# Mutating a nanobody against a bacterial glutaredoxin domain-containing protein

The target is a glutaredoxin domain-containing protein from bacteria.

Target sequence: MKNPILYTARGCKFCPDVKSYAELAGVELDVVRLSESNPHGLRSAPAIEHKGEIYIGIDDCAAFIRRYAKEAA

Starting nanobody (VHH), numbered sequentially along the chain: EVQLVESGGGLVQPGRSLTLSCAASGFTASRSLIGWYRQAPGKQRELVAAIFSDAPFGADSVKGRFTISRDNAKNSIYLQMNSLRPEDTALYYCARWTQNGPKEMAVWGQGTQVTVSS

Modelled complex:
Amino acid sequence: MKNPILYTARGCKFCPDVKSYAELAGVELDVVRLSESNPHGLRSAPAIEHKGEIYIGIDDCAAFIRRYAKEAA
Amino acid sequence: EVQLVESGGGLVQPGRSLTLSCAASGFTASRSLIGWYRQAPGKQRELVAAIFSDAPFGADSVKGRFTISRDNAKNSIYLQMNSLRPEDTALYYCARWTQNGPKEMAVWGQGTQVTVSS
């Protein structure tokens, strides 16, 4: 079973908040820098990929983490 | 200048409720991970609730008795504490924790005392 992927970038103001919230919620994310790998052509961070779906921005990332944590519990 | 100011603490009897307030200034609370922590005498500070965007979190130690919420118009975070127990007696802090780098910075308020006693 594959963890959701969090895409980050240098200077991403809210990427630390997304990581910290995921840790609180008990959600393990694989972190990938867009400068190293950007298979979906994303233009910004933070973004989460899971099962082919992409969640862009802090609100969508927060909602995904909350939902994923509830399902995994 | 980033500031957090707690209010709403007091002396209450077991089983009663209190609402704590955290007024934020110098940043937008709705875009930050903000938490409520508590520290009882002789114990380590522990997280009791947090909120990030519209996603809440509650620690197991409070067993769903505490609810965190946000009022964007007032740039404020609230902690609703129900069914209070003597074990909830502590100094309660509001904090913003956004660092994951080599120089971590946490912004804390001064704290508001909650005392639960007969």

All structures and effects on binding described here are computed, not measured.

## P56R/F57R

In the binder's CDR2, P56 makes a backbone hydrogen bond to target Y21 and rests against R66, while F57 contacts target L24. What happens when both become arginine?

Predicted affinity decreases sharply, and the starting nanobody remains the running best. No reliable complex emerges. Positive charges may be poorly suited to the neighbourhood of target L24 and R66, but the effects of the two mutations cannot be separated.

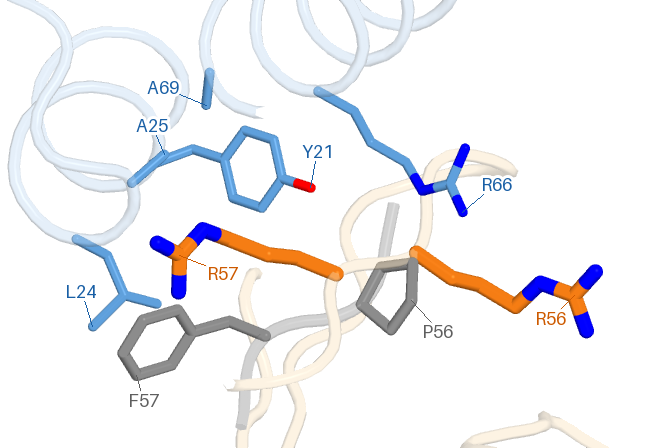
P56R/F57R near target Y21, L24, A25, R66 and A69, with old side chains in gray, new ones in orange and target residues in blue. Here and below, any dashes link polar atoms that lie close in one sampled model; the text follows the consensus of the predictions, so the two can differ.

## S53R

The small CDR2 residue S53 hydrogen-bonds to target D59. How does arginine fare opposite this acid?

The design ranks worse than the running best and is set aside. R53 forms a salt bridge with target D59 and touches I58 and A62. Binder A55 and W97 also gain contacts, but binder R31 and F52 both lose target I58, and binder L33 loses target D17. The long side chain seems to disturb packing that is worth more than the charge pair.

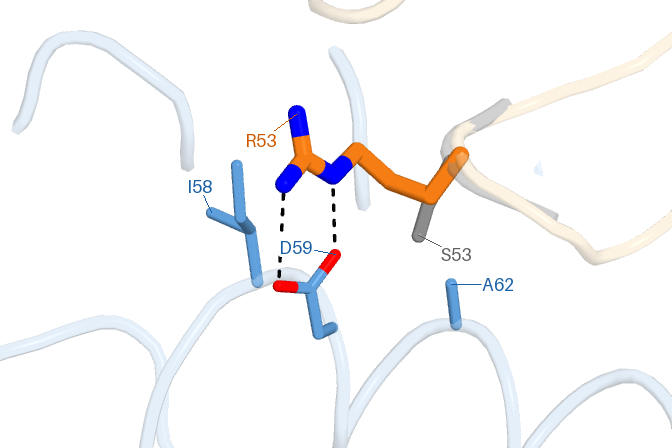
S53R beside target I58, D59 and A62.

## S53N/W97H

Here asparagine replaces S53, the partner of target D59, and histidine replaces CDR3 residue W97, which has no consistent contact with the target. What does the pair do?

It underperforms badly in silico, so neither mutation is kept. The binder can no longer be placed with confidence. Asparagine might fit the serine's space poorly, or the tryptophan might support CDR3, but this design cannot distinguish the two.

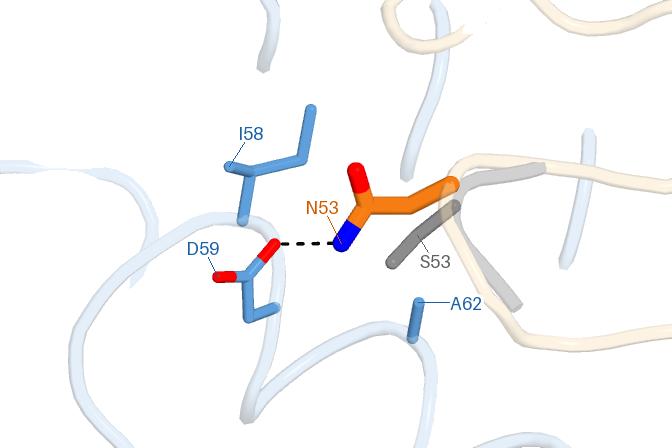
S53N with target I58, D59 and A62.

## S32N

S32, in the binder's CDR1, only grazes target D17. Does changing it to asparagine matter?

Predicted affinity increases, and the S32N design becomes the running best. N32 stays just as marginal to target D17, so the contacts do not explain the gain.

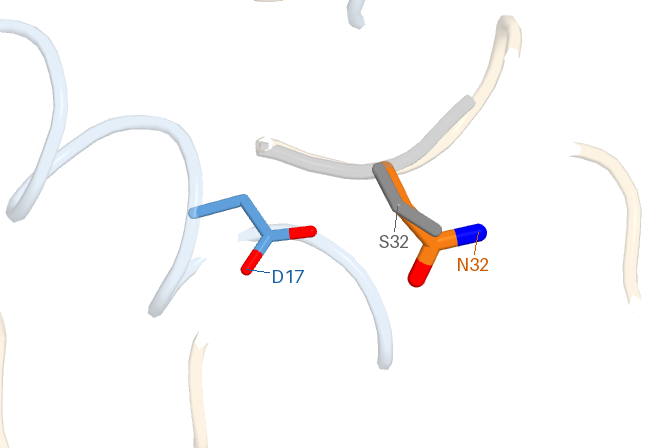
S32N next to target D17.

## L33G

The next CDR1 residue, L33, lies against D17, S20, Y21 and L24 along a target helix. What follows from replacing it with glycine?

The design ranks far worse than the running best, and leucine stays. No convincing binding mode is found. Glycine probably leaves the helix face uncovered, and it may also loosen the binder's backbone.

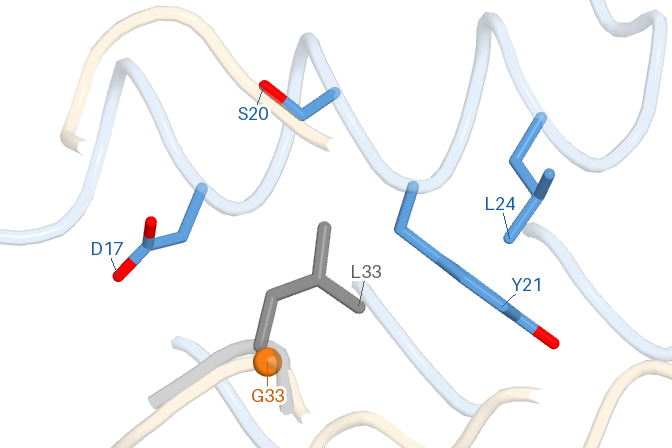
L33G facing target D17, S20, Y21 and L24.

## P102T

In the running best, CDR3 residue P102 leans on target S20. How does threonine compare?

Predicted affinity is essentially unchanged, and the mutation is not adopted. T102 makes no lasting contact with the target, which suggests that the proline's contact contributes little.

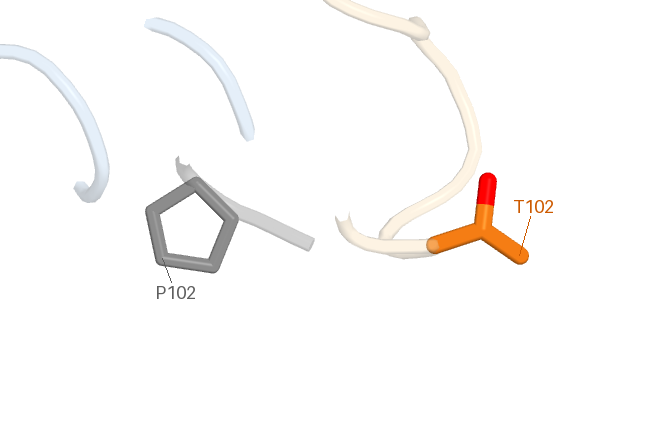
P102T with the old binder overlaid on the new pose and no target residue near enough to draw.

## R31Y/P56L

R31 in CDR1 lies across target F14 and I58, while P56 in CDR2 engages target Y21 and R66. What is the effect of tyrosine at 31 together with leucine at 56?

The pair underperforms the running best in silico and is dropped. Y31 keeps target F14 but loses I58, whereas L56 preserves the backbone bond to target Y21 and the contact with R66. The lost packing is a plausible cause, though removing proline could also make CDR2 less rigid.

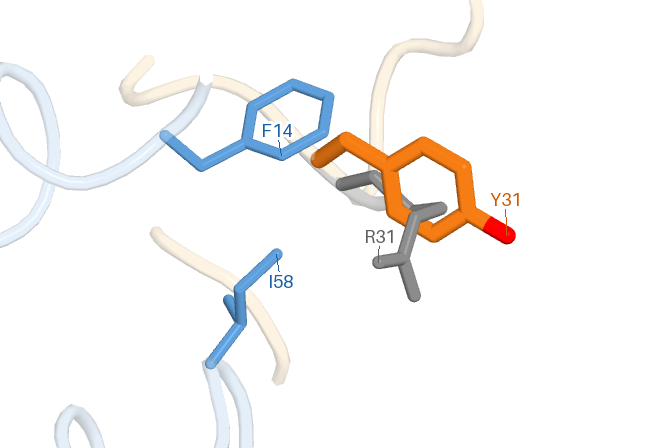
R31Y alongside target F14 and I58.

## F52L

F52 in CDR2 nestles among target D17, V18, Y21, I58 and A62. What happens when leucine takes the place of its aromatic side chain?

The design ranks about level with the running best, which retains F52. L52 reaches the same target residues, so this largely hydrophobic patch does not appear to require an aromatic ring.

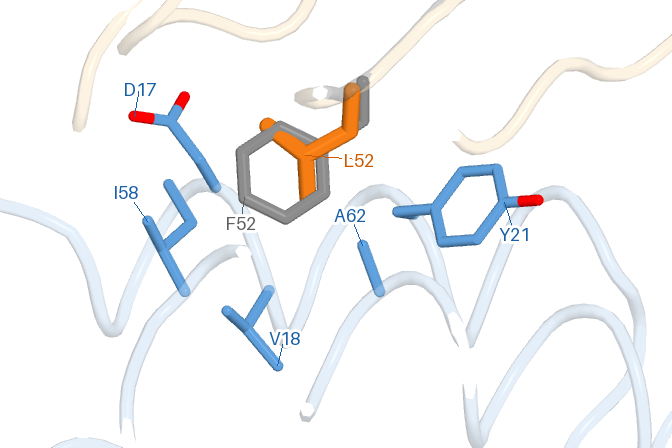
F52L among target D17, V18, Y21, I58 and A62.

## P56Y

Binder P56 bonds to target Y21 through its backbone and sits against R66. How does a tyrosine here perform?

Predicted affinity decreases, so proline is retained. Y56 keeps the backbone bond to target Y21 but gives up R66. That loss may contribute, as may the loss of proline's constraint on the loop.

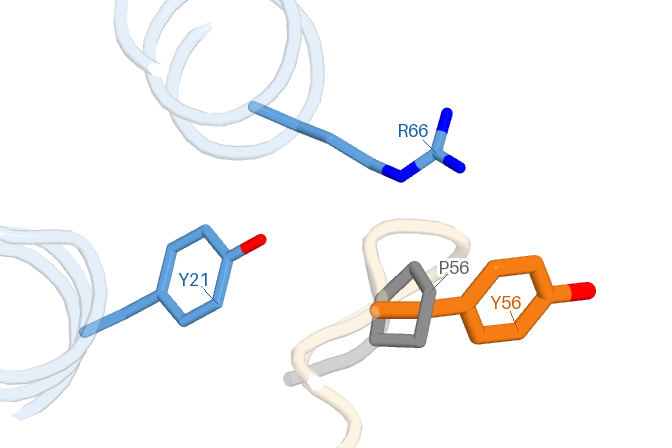
P56Y with target Y21 and R66.

## D54Y

D54 in CDR2 makes only glancing contact with target R66. What comes of exchanging it for tyrosine?

This design ranks far worse and is discarded, with no dependable bound structure to inspect. The aspartate may offer a useful negative charge near target R66 or help shape the CDR2 turn. Alternatively, tyrosine may simply be too bulky.

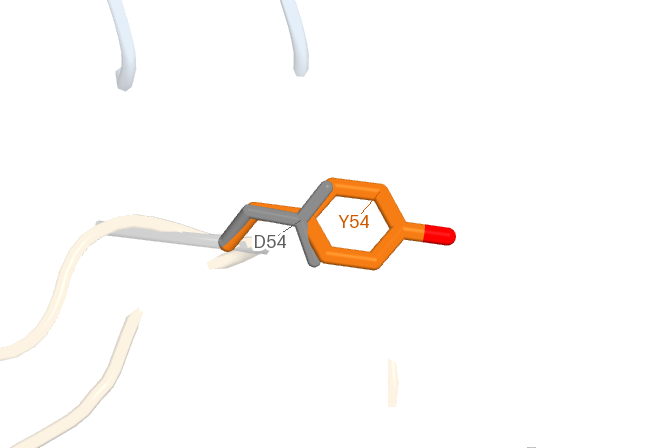
D54Y overlaid on the earlier design's pose, with no target residue close enough to draw.

## F52A

Binder F52 contacts target D17, V18, Y21, I58 and A62. How does the design respond when alanine trims it to a methyl group?

Predicted affinity decreases steeply, leaving the running best as it is. The prediction settles on no trustworthy complex. Unlike leucine, alanine is probably too short to fill the space between these helical target residues.

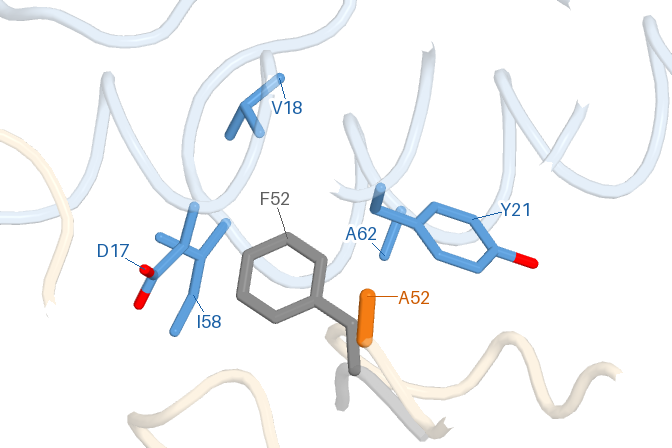
F52A overlaid on the earlier design's pose, amid target D17, V18, Y21, I58 and A62.

## R31Y/F52S

Binder R31 covers target F14 and I58, and binder F52 occupies the adjoining patch around V18, Y21 and A62. What if they become tyrosine and serine, respectively?

The combination underperforms by a wide margin in silico and is not carried forward. Its placement on the target is uncertain. A small polar serine in a hydrophobic site is a likely cause, given the alanine result, but R31Y may share the responsibility.

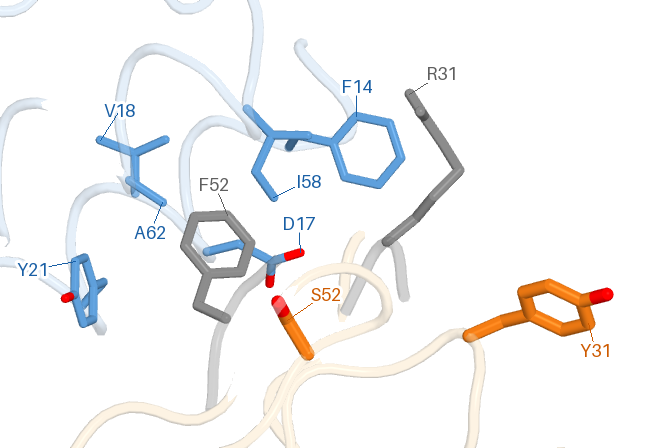
R31Y/F52S with target F14, D17, V18, Y21, I58 and A62.

## F52T

Threonine is branched and carries both a methyl and a hydroxyl group. How does it do in place of binder F52, against target D17, V18, Y21, I58 and A62?

It ranks far worse than the running best, and F52 stays. No credible interface is modelled. Threonine is shorter and more polar than leucine, and presumably cannot supply enough nonpolar surface.

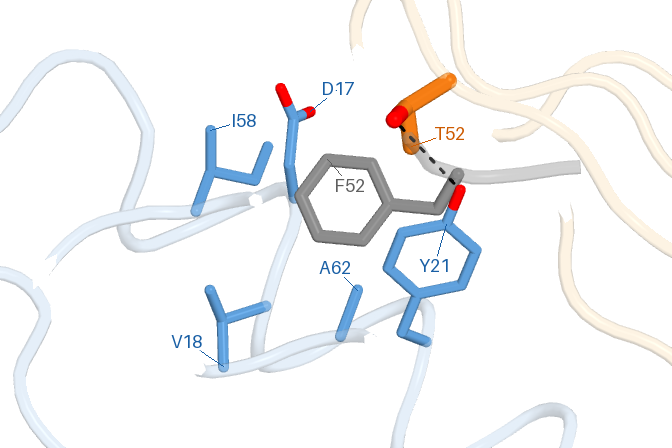
F52T surrounded by target D17, V18, Y21, I58 and A62.

## F52H

The ring of binder F52 meets target V18, Y21, I58 and A62, as well as D17. What does the ring of histidine do there?

A large decrease in predicted affinity follows, and the mutation is rejected. The contacts cannot be assigned reliably. Burying histidine's nitrogens without suitable partners is probably costly. Since leucine is tolerated, hydrophobic bulk seems to matter more than ring shape.

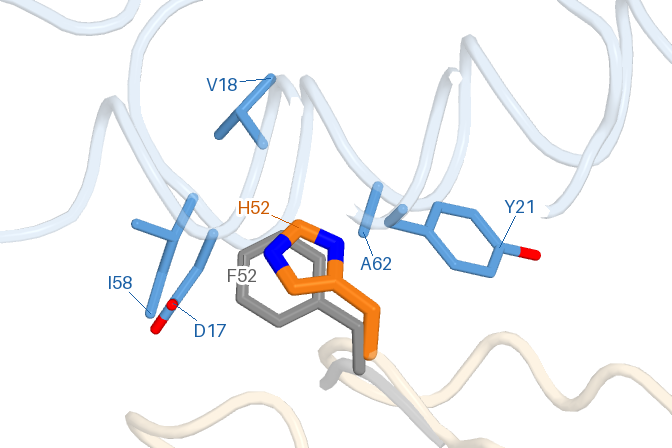
F52H overlaid on the earlier design's pose, with target D17, V18, Y21, I58 and A62.

## P102L

P102 in CDR3 touches target S20. Does the larger leucine change the ranking?

The design performs about the same in silico, so the running best keeps proline. L102 spreads over target S20, E23 and L24 with no evident benefit. Neither threonine's lost contact nor leucine's added ones shift the outcome much, suggesting that this position is peripheral.

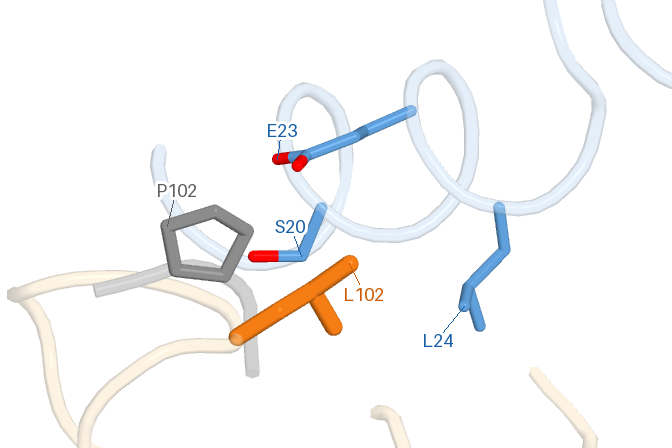
P102L near target S20, E23 and L24.

## Q99L/G101R

In CDR3, Q99 brushes target K13 and P16, and G101 has no stable partner on the target. What results from leucine at 99 and arginine at 101?

The design outperforms the running best in silico and replaces it. R101 forms a salt bridge with target D17, hydrogen-bonds to the backbone of K13 and rests on P16. L99 makes a backbone hydrogen bond to target S20. Between them, binder N100 gains packing against target P16 and a hydrogen bond to S20, while binder L33 loses target Y21. The new polar network probably anchors CDR3, although neither mutation is tested alone.

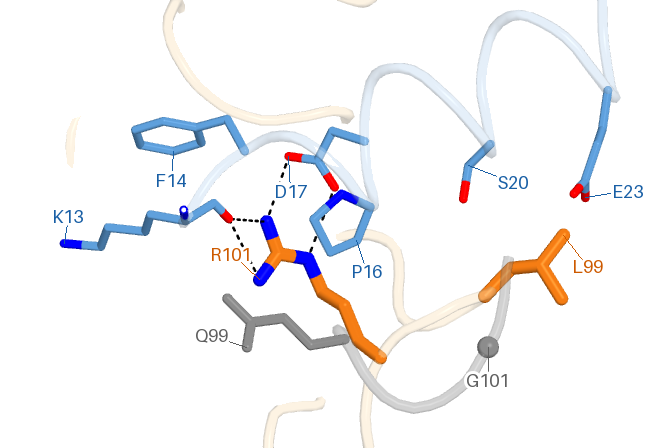
Q99L/G101R with the old binder overlaid on the new pose, showing target K13, F14, P16, D17, S20 and E23.

## S32N/Q99L/G101R and what the target wants

The best design overall carries S32N/Q99L/G101R. It ranks far better than the starting nanobody, and its interface is predicted with moderate confidence.

Final sequence: EVQLVESGGGLVQPGRSLTLSCAASGFTASRNLIGWYRQAPGKQRELVAAIFSDAPFGADSVKGRFTISRDNAKNSIYLQMNSLRPEDTALYYCARWTLNRPKEMAVWGQGTQVTVSS

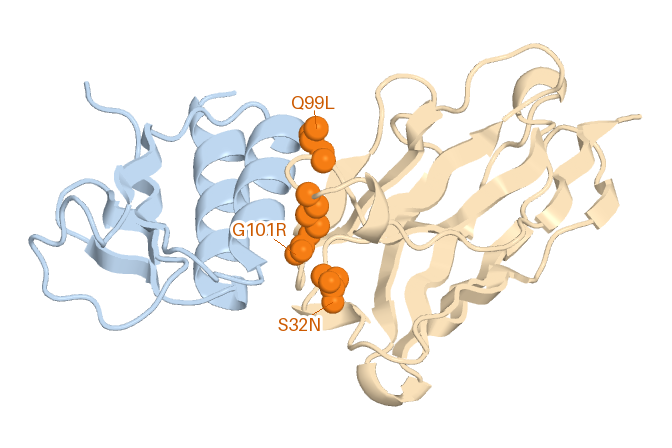
The whole final complex, with the target in pale blue, the binder in pale orange and the side chains changed by S32N/Q99L/G101R as orange spheres.

The predictions favor a hydrophobic core against the target's helices. Binder position 52 needs a sizeable nonpolar side chain, phenylalanine or leucine, for target V18, Y21, I58 and A62. Binder L33 covers target D17, S20 and L24, with binder L47, F57 and W97 also meeting L24. Binder R31 spans target F14 and I58.

Around this core, the predictions favor the original CDR2: a small hydrogen-bonding S53 at target D59, an acidic D54 near target R66, and P56 by target Y21. They also favor asparagine at binder position 32 and a CDR3 carrying L99 and R101 together, which makes polar contacts with target K13, D17 and S20. Binder position 102 tolerates both substitutions tried.

The changes to avoid, as modelled, are small or polar residues at binder position 52, glycine at 33, arginine at 53, and tyrosine at 54 or 56. A new salt bridge appears worthwhile only when most of the surrounding packing survives.